# Design review: a minibinder against a Streptomyces UTRA domain-containing protein

The target is a UTRA domain-containing protein from Streptomyces.

Target sequence: MAADRYRAATGVSATPYTRDQGIGWSEYRLDKRFERVQADAELAALFECEPGERLLARHFVFHDNDEPTQMSTSYVRWSDVAGTPVADPINEPWPGGTRAQLGSLGIHVNRITESFTAAMPTEAEAATLRVGSGVPVLRYTRRHIADTGRIVEVAHPIVRRADTTVVDFVIDLDS

Starting binder sequence: SFEEKLREVLAALAASAADELTAHITYDENKDDDGNEYYTITIDLYDADGNLIFSEPFIIYKKK

All structures and outcomes here come from computed models of the complex, and none has been measured.

## The binder's first strand and the loop before it

The first candidate, Tyr27→Met, is predicted to be neutral. In the binder's first strand, Tyr27 lies against target Ile112, Ile171 and Leu173 and hydrogen bonds to Glu114. Methionine keeps the backbone hydrogen bond to target Ile112 but settles along Asn110, Arg111 and Ile112. Its new contacts may offset the lost ones. The starting design remains the running best.

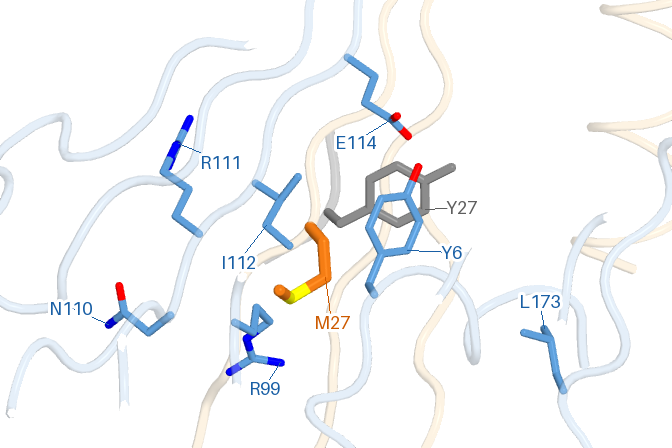
Tyr27→Met, with the old side chain in gray, the new one in orange and target residues, including Asn110, Arg111, Ile112 and Glu114, in blue. Dashes in these pictures mark polar contacts in a single prediction; only those that persist from model to model count as bonds in the text.

Ala17→Met is predicted to be strongly deleterious. The binder's loop alanine rests against target Ala118, whereas the methionine variant cannot be placed reliably on the target. A site with room only for a small side chain is a plausible explanation.

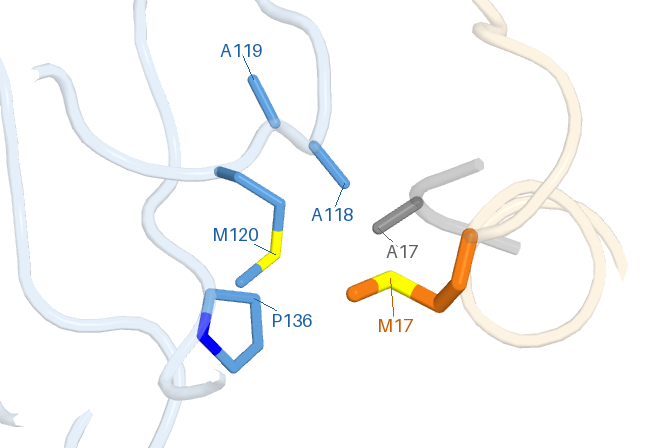
Ala17→Met beside target Ala118, Ala119, Met120 and Pro136.

## The binder's helix and the start of its first strand

With Glu3→Pro, predicted affinity increases. Glu3, near the start of the binder's helix, has no stable target contact, while proline meets the ring of target Phe169. Binder Leu6 also gains target Val167, although binder Leu10 and Tyr27 lose target Phe169 and Ile171, respectively. Proline is often tolerated in a helix's first turn, and its nonpolar ring probably suits this aromatic neighbour better than a carboxylate does. The candidate becomes the running best.

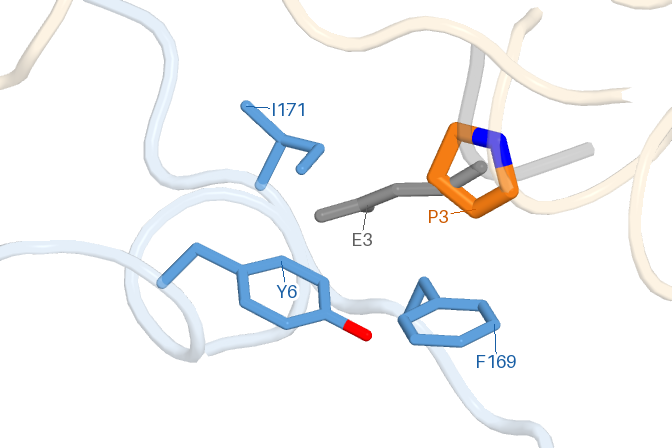
Glu3→Pro with target Tyr6, Phe169 and Ile171.

For Ala23→Leu, the predicted effect is negative. Both residues pair with the backbone of target Phe116 from the binder's first strand. Leucine adds packing against that residue, but binder His24 stops packing against target Ser115. The extra bulk may disturb the fit of the paired strands, and alanine stays.

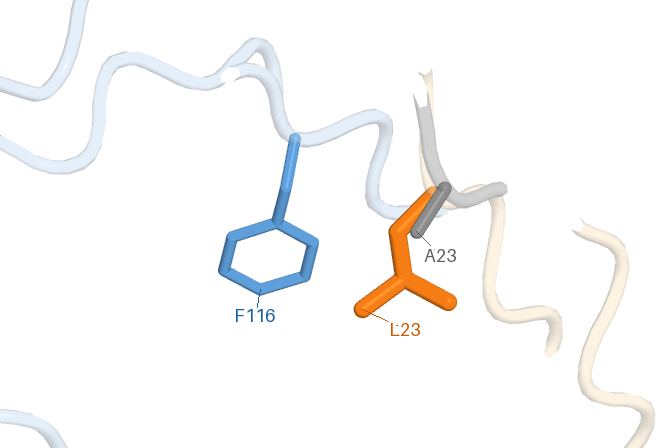
Ala23→Leu next to target Phe116.

Leu21→Val sharply decreases predicted affinity. Leu21, in the binder loop leading into the strand, makes a backbone hydrogen bond to target Thr117, and with valine the binding arrangement becomes uncertain. A backbone contact does not explain this side-chain preference, though β-branched valine may favor a different loop shape.

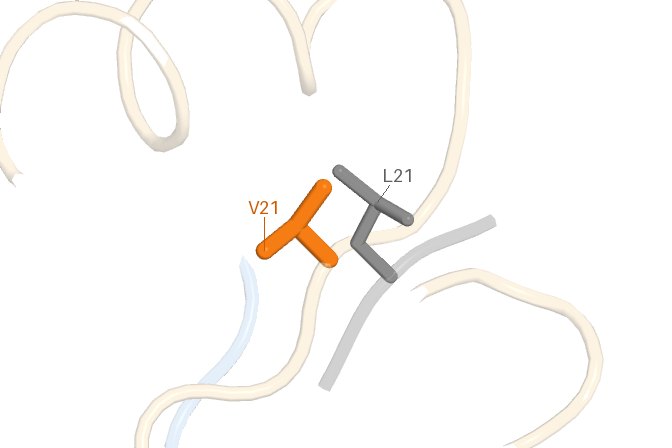
Leu21→Val, with no target residue near enough to be drawn.

## Around target Arg99 and the target's C-terminal end

Glu29→Lys is predicted to be beneficial. This binder strand position gives up a salt bridge to target Arg99 while keeping its backbone hydrogen bond and packing with Asn110. Elsewhere, binder Ala17 gains target Ala118, binder Tyr27 and Ile41 gain target Ile171, and binder Leu6 loses target Val167. The benefit may come from a better overall seating of the binder, since the local charges alone would suggest a loss. Lys29 joins Pro3 in the running best.

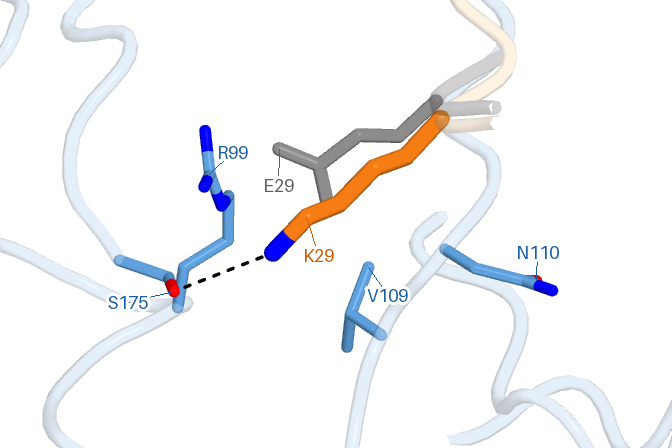
Glu29→Lys among target Arg99, Val109, Asn110 and Ser175.

The predicted effect of Lys62→Tyr is negative. Near the binder's C-terminus, Lys62 touches target Asp174 and forms a salt bridge with it. Tyrosine leans against target Leu173 instead, a nonpolar contact that apparently does not make up for the charge pair. Lysine is kept.

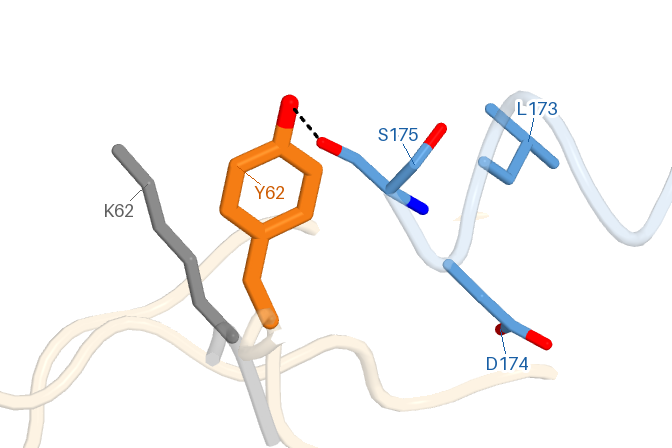
Lys62→Tyr with target Leu173, Asp174 and Ser175.

## The paired strands and the patch at target Phe169 and Ile171

His24→Thr is predicted to be deleterious. Either residue at this binder strand position hydrogen bonds to target Ser115, so the differences lie elsewhere. Binder Leu10 loses target Phe116 and Leu138, and target Ala118 exchanges its contact with binder Ala17 for a backbone hydrogen bond with binder Asp19. The lost nonpolar packing may outweigh that new bond.

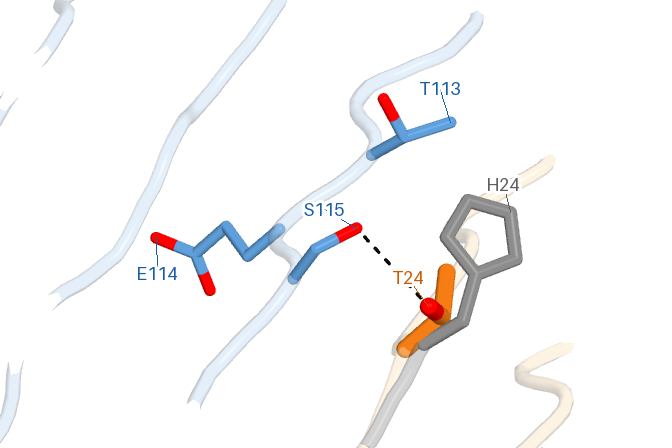
His24→Thr opposite target Thr113, Glu114 and Ser115.

Phe2→Asp has a strongly negative predicted effect. In the running best, Phe2 of the binder's helix covers target Phe169 and Ile171. The aspartate variant yields no dependable model of the complex. A short, charged side chain is probably a poor substitute for a broad ring on this hydrophobic surface.

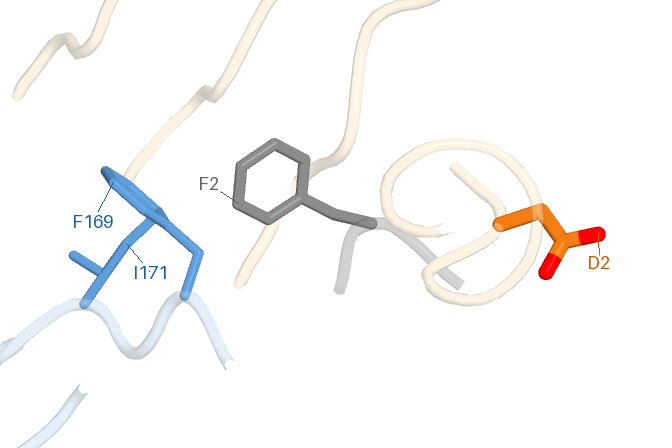
Phe2→Asp, overlaid on the earlier design's pose, with target Phe169 and Ile171.

With Tyr27→Val, predicted affinity decreases steeply. Binder Tyr27 pairs with the backbone of target Ile112, contacts Ile112, Glu114 and Ile171, and hydrogen bonds to Glu114. Valine leaves the binder's placement unresolved. Since methionine is tolerated in the starting design, the likely requirement is reach or the absence of β-branching, more than the ring or its hydroxyl.

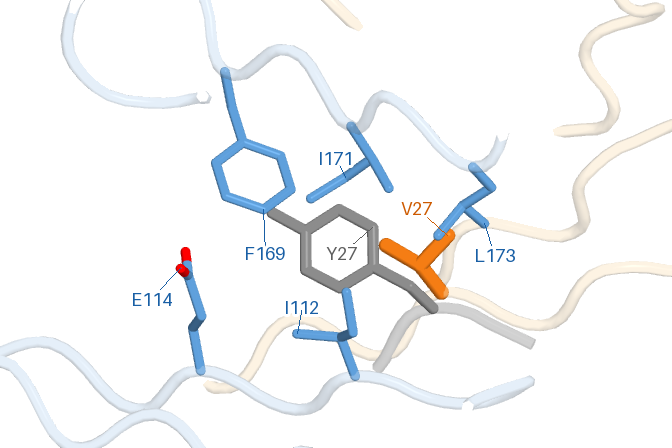
Tyr27→Val with target Ile112, Glu114, Phe169, Ile171 and Leu173.

The candidate carrying His24→Lys is predicted to be deleterious. Lysine drops the hydrogen bond to target Ser115 and lies along Thr113. Threonine keeps that bond and also fares worse, so the shape of the histidine ring may matter alongside its hydrogen bonding. His24 stays in the binder.

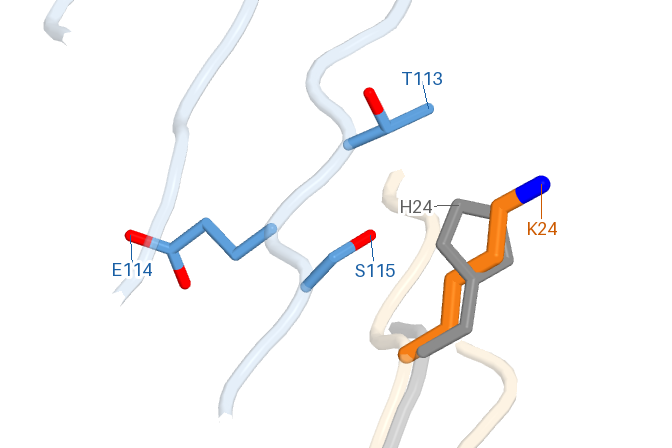
His24→Lys across from target Thr113, Glu114 and Ser115.

For Phe2→Leu, the predicted effect is strongly negative. The phenylalanine's contacts with target Phe169 and Ile171 give way to a complex too uncertain to interpret. Taken with the aspartate result, this suggests that hydrophobicity alone is insufficient and that the ring's size or flatness matters. The binder keeps Phe2.

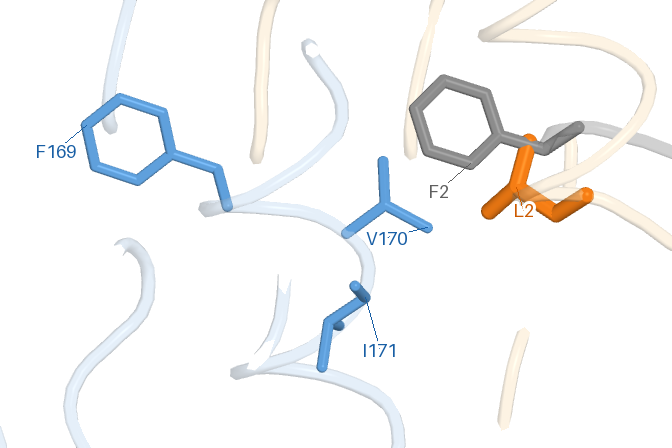
Phe2→Leu beside target Phe169, Val170 and Ile171.

## Charged positions around the interface

Arg7→Val is predicted to be highly deleterious. From the binder's helix, Arg7 forms a salt bridge with target Asp168, while valine finds no lasting partner. Binder Ala17 and Ile41 also lose target Ala118 and Ile171, respectively. Lost charge, shorter reach and valine's low helix propensity could all contribute, and the mutation is dropped.

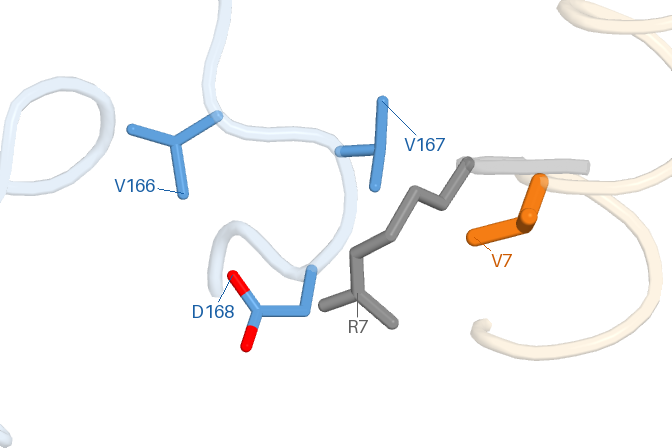
Arg7→Val near target Val166, Val167 and Asp168.

Lys62→His decreases predicted affinity. Like tyrosine, histidine trades the salt bridge with target Asp174 for contact with Leu173. Binder Glu37 gains target Leu173 and binder Tyr39 gains target Ile171, without making up the difference. Both substitutions point to a preference for a flexible, positively charged side chain, so lysine remains.

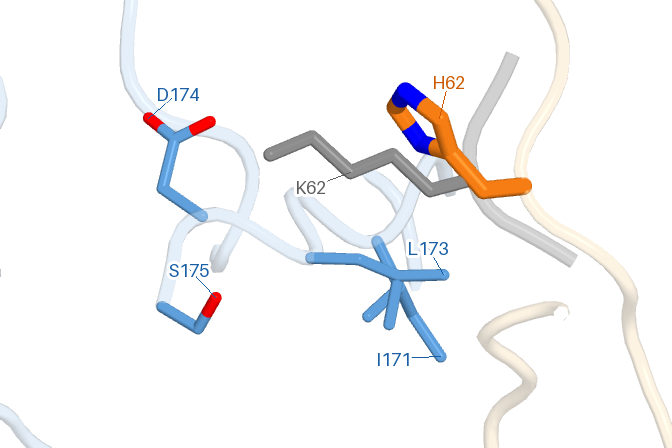
Lys62→His with target Ile171, Leu173, Asp174 and Ser175.

Lys29→Gln leaves predicted affinity essentially unchanged. Glutamine preserves the contacts with target Asn110 and adds a hydrogen bond to Arg99. Meanwhile, binder Leu6, Arg7 and Tyr27 lose their respective contacts with target Phe169, Asp168 and Ile171. Because glutamine roughly matches lysine, the earlier gain here may owe more to removing glutamate than to adding a positive charge. The running best keeps Lys29.

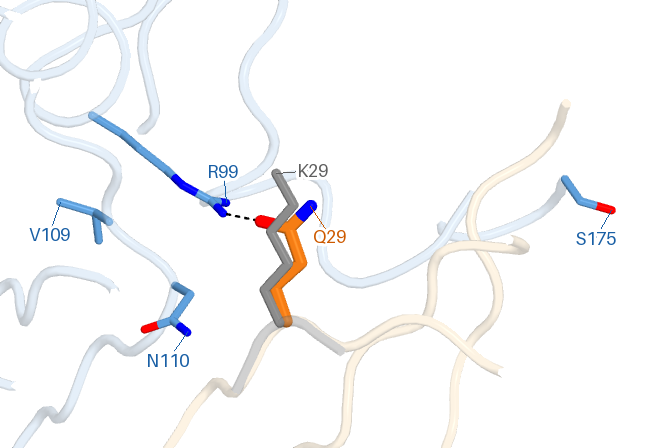
Lys29→Gln among target Arg99, Val109, Asn110 and Ser175.

## The target-facing side of the helix

Leu6→Lys is predicted to be strongly beneficial. Leucine at this binder helix position touches target Phe169, whereas lysine runs alongside target Phe116 and forms a salt bridge with Glu114. Binder Ala23 also gains packing with target Phe116, as does binder Tyr39 with target Ile171. Lysine seems to suit this mixed surface by offering its methylene chain to the ring and its amino group to the acid. The candidate becomes the running best.

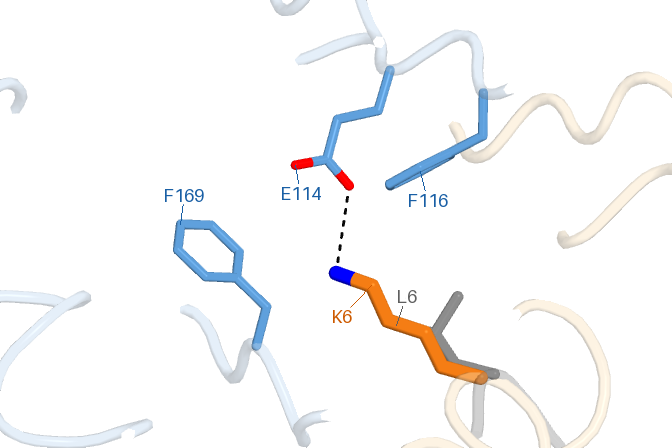
Leu6→Lys with target Glu114, Phe116 and Phe169.

## The whole interface

The best design overall carries Glu3→Pro/Leu6→Lys/Glu29→Lys. Its predicted affinity is far higher than that of the starting design, and its interface is modelled with confidence.

Final binder sequence: SFPEKKREVLAALAASAADELTAHITYDKNKDDDGNEYYTITIDLYDADGNLIFSEPFIIYKKK

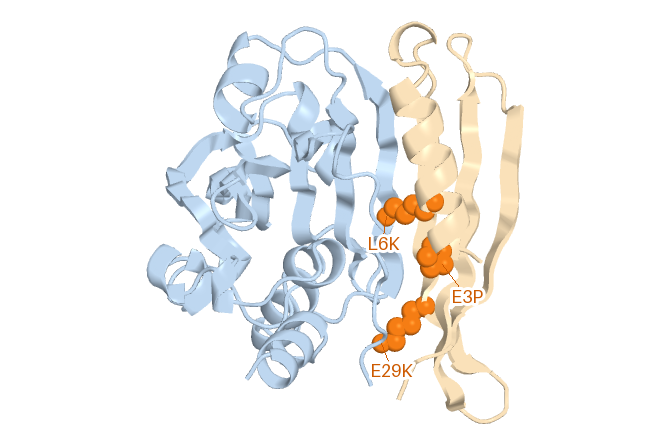
The final complex, with the target in pale blue, the binder in pale orange and the side chains changed by Glu3→Pro/Leu6→Lys/Glu29→Lys as orange spheres.

The predictions favor a binder that pairs a strand with the target's, joining the backbones of binder positions 23, 25, 27 and 29 to target Phe116, Glu114, Ile112 and Asn110. Along this binder strand they prefer small alanine to leucine at 23, histidine to threonine or lysine at 24, and a long side chain such as tyrosine or methionine at 27. Position 29 does well with lysine or glutamine and less well with glutamate, despite nearby target Arg99.

On the binder's helix, they favor an aromatic ring at 2, proline at 3, arginine at 7 and lysine at 6, which engages both target Glu114 and Phe116. Binder Leu10 and Leu13 add nonpolar cover to target Phe116, though neither is varied. Lysine is also preferred at binder position 62. Some of the reasons remain tentative: in the final model, binder Phe2 and Pro3 are not among the steady contacts, and binder Arg7 and Lys62 touch target Val167 and Leu173 without their earlier salt bridges.

The predictions weigh most heavily against valine at binder positions 7, 21 and 27, bulky methionine at 17, and loss of the ring at 2. They favor preserving the joint fit of helix, loop and strand over adding a local contact at that fit's expense.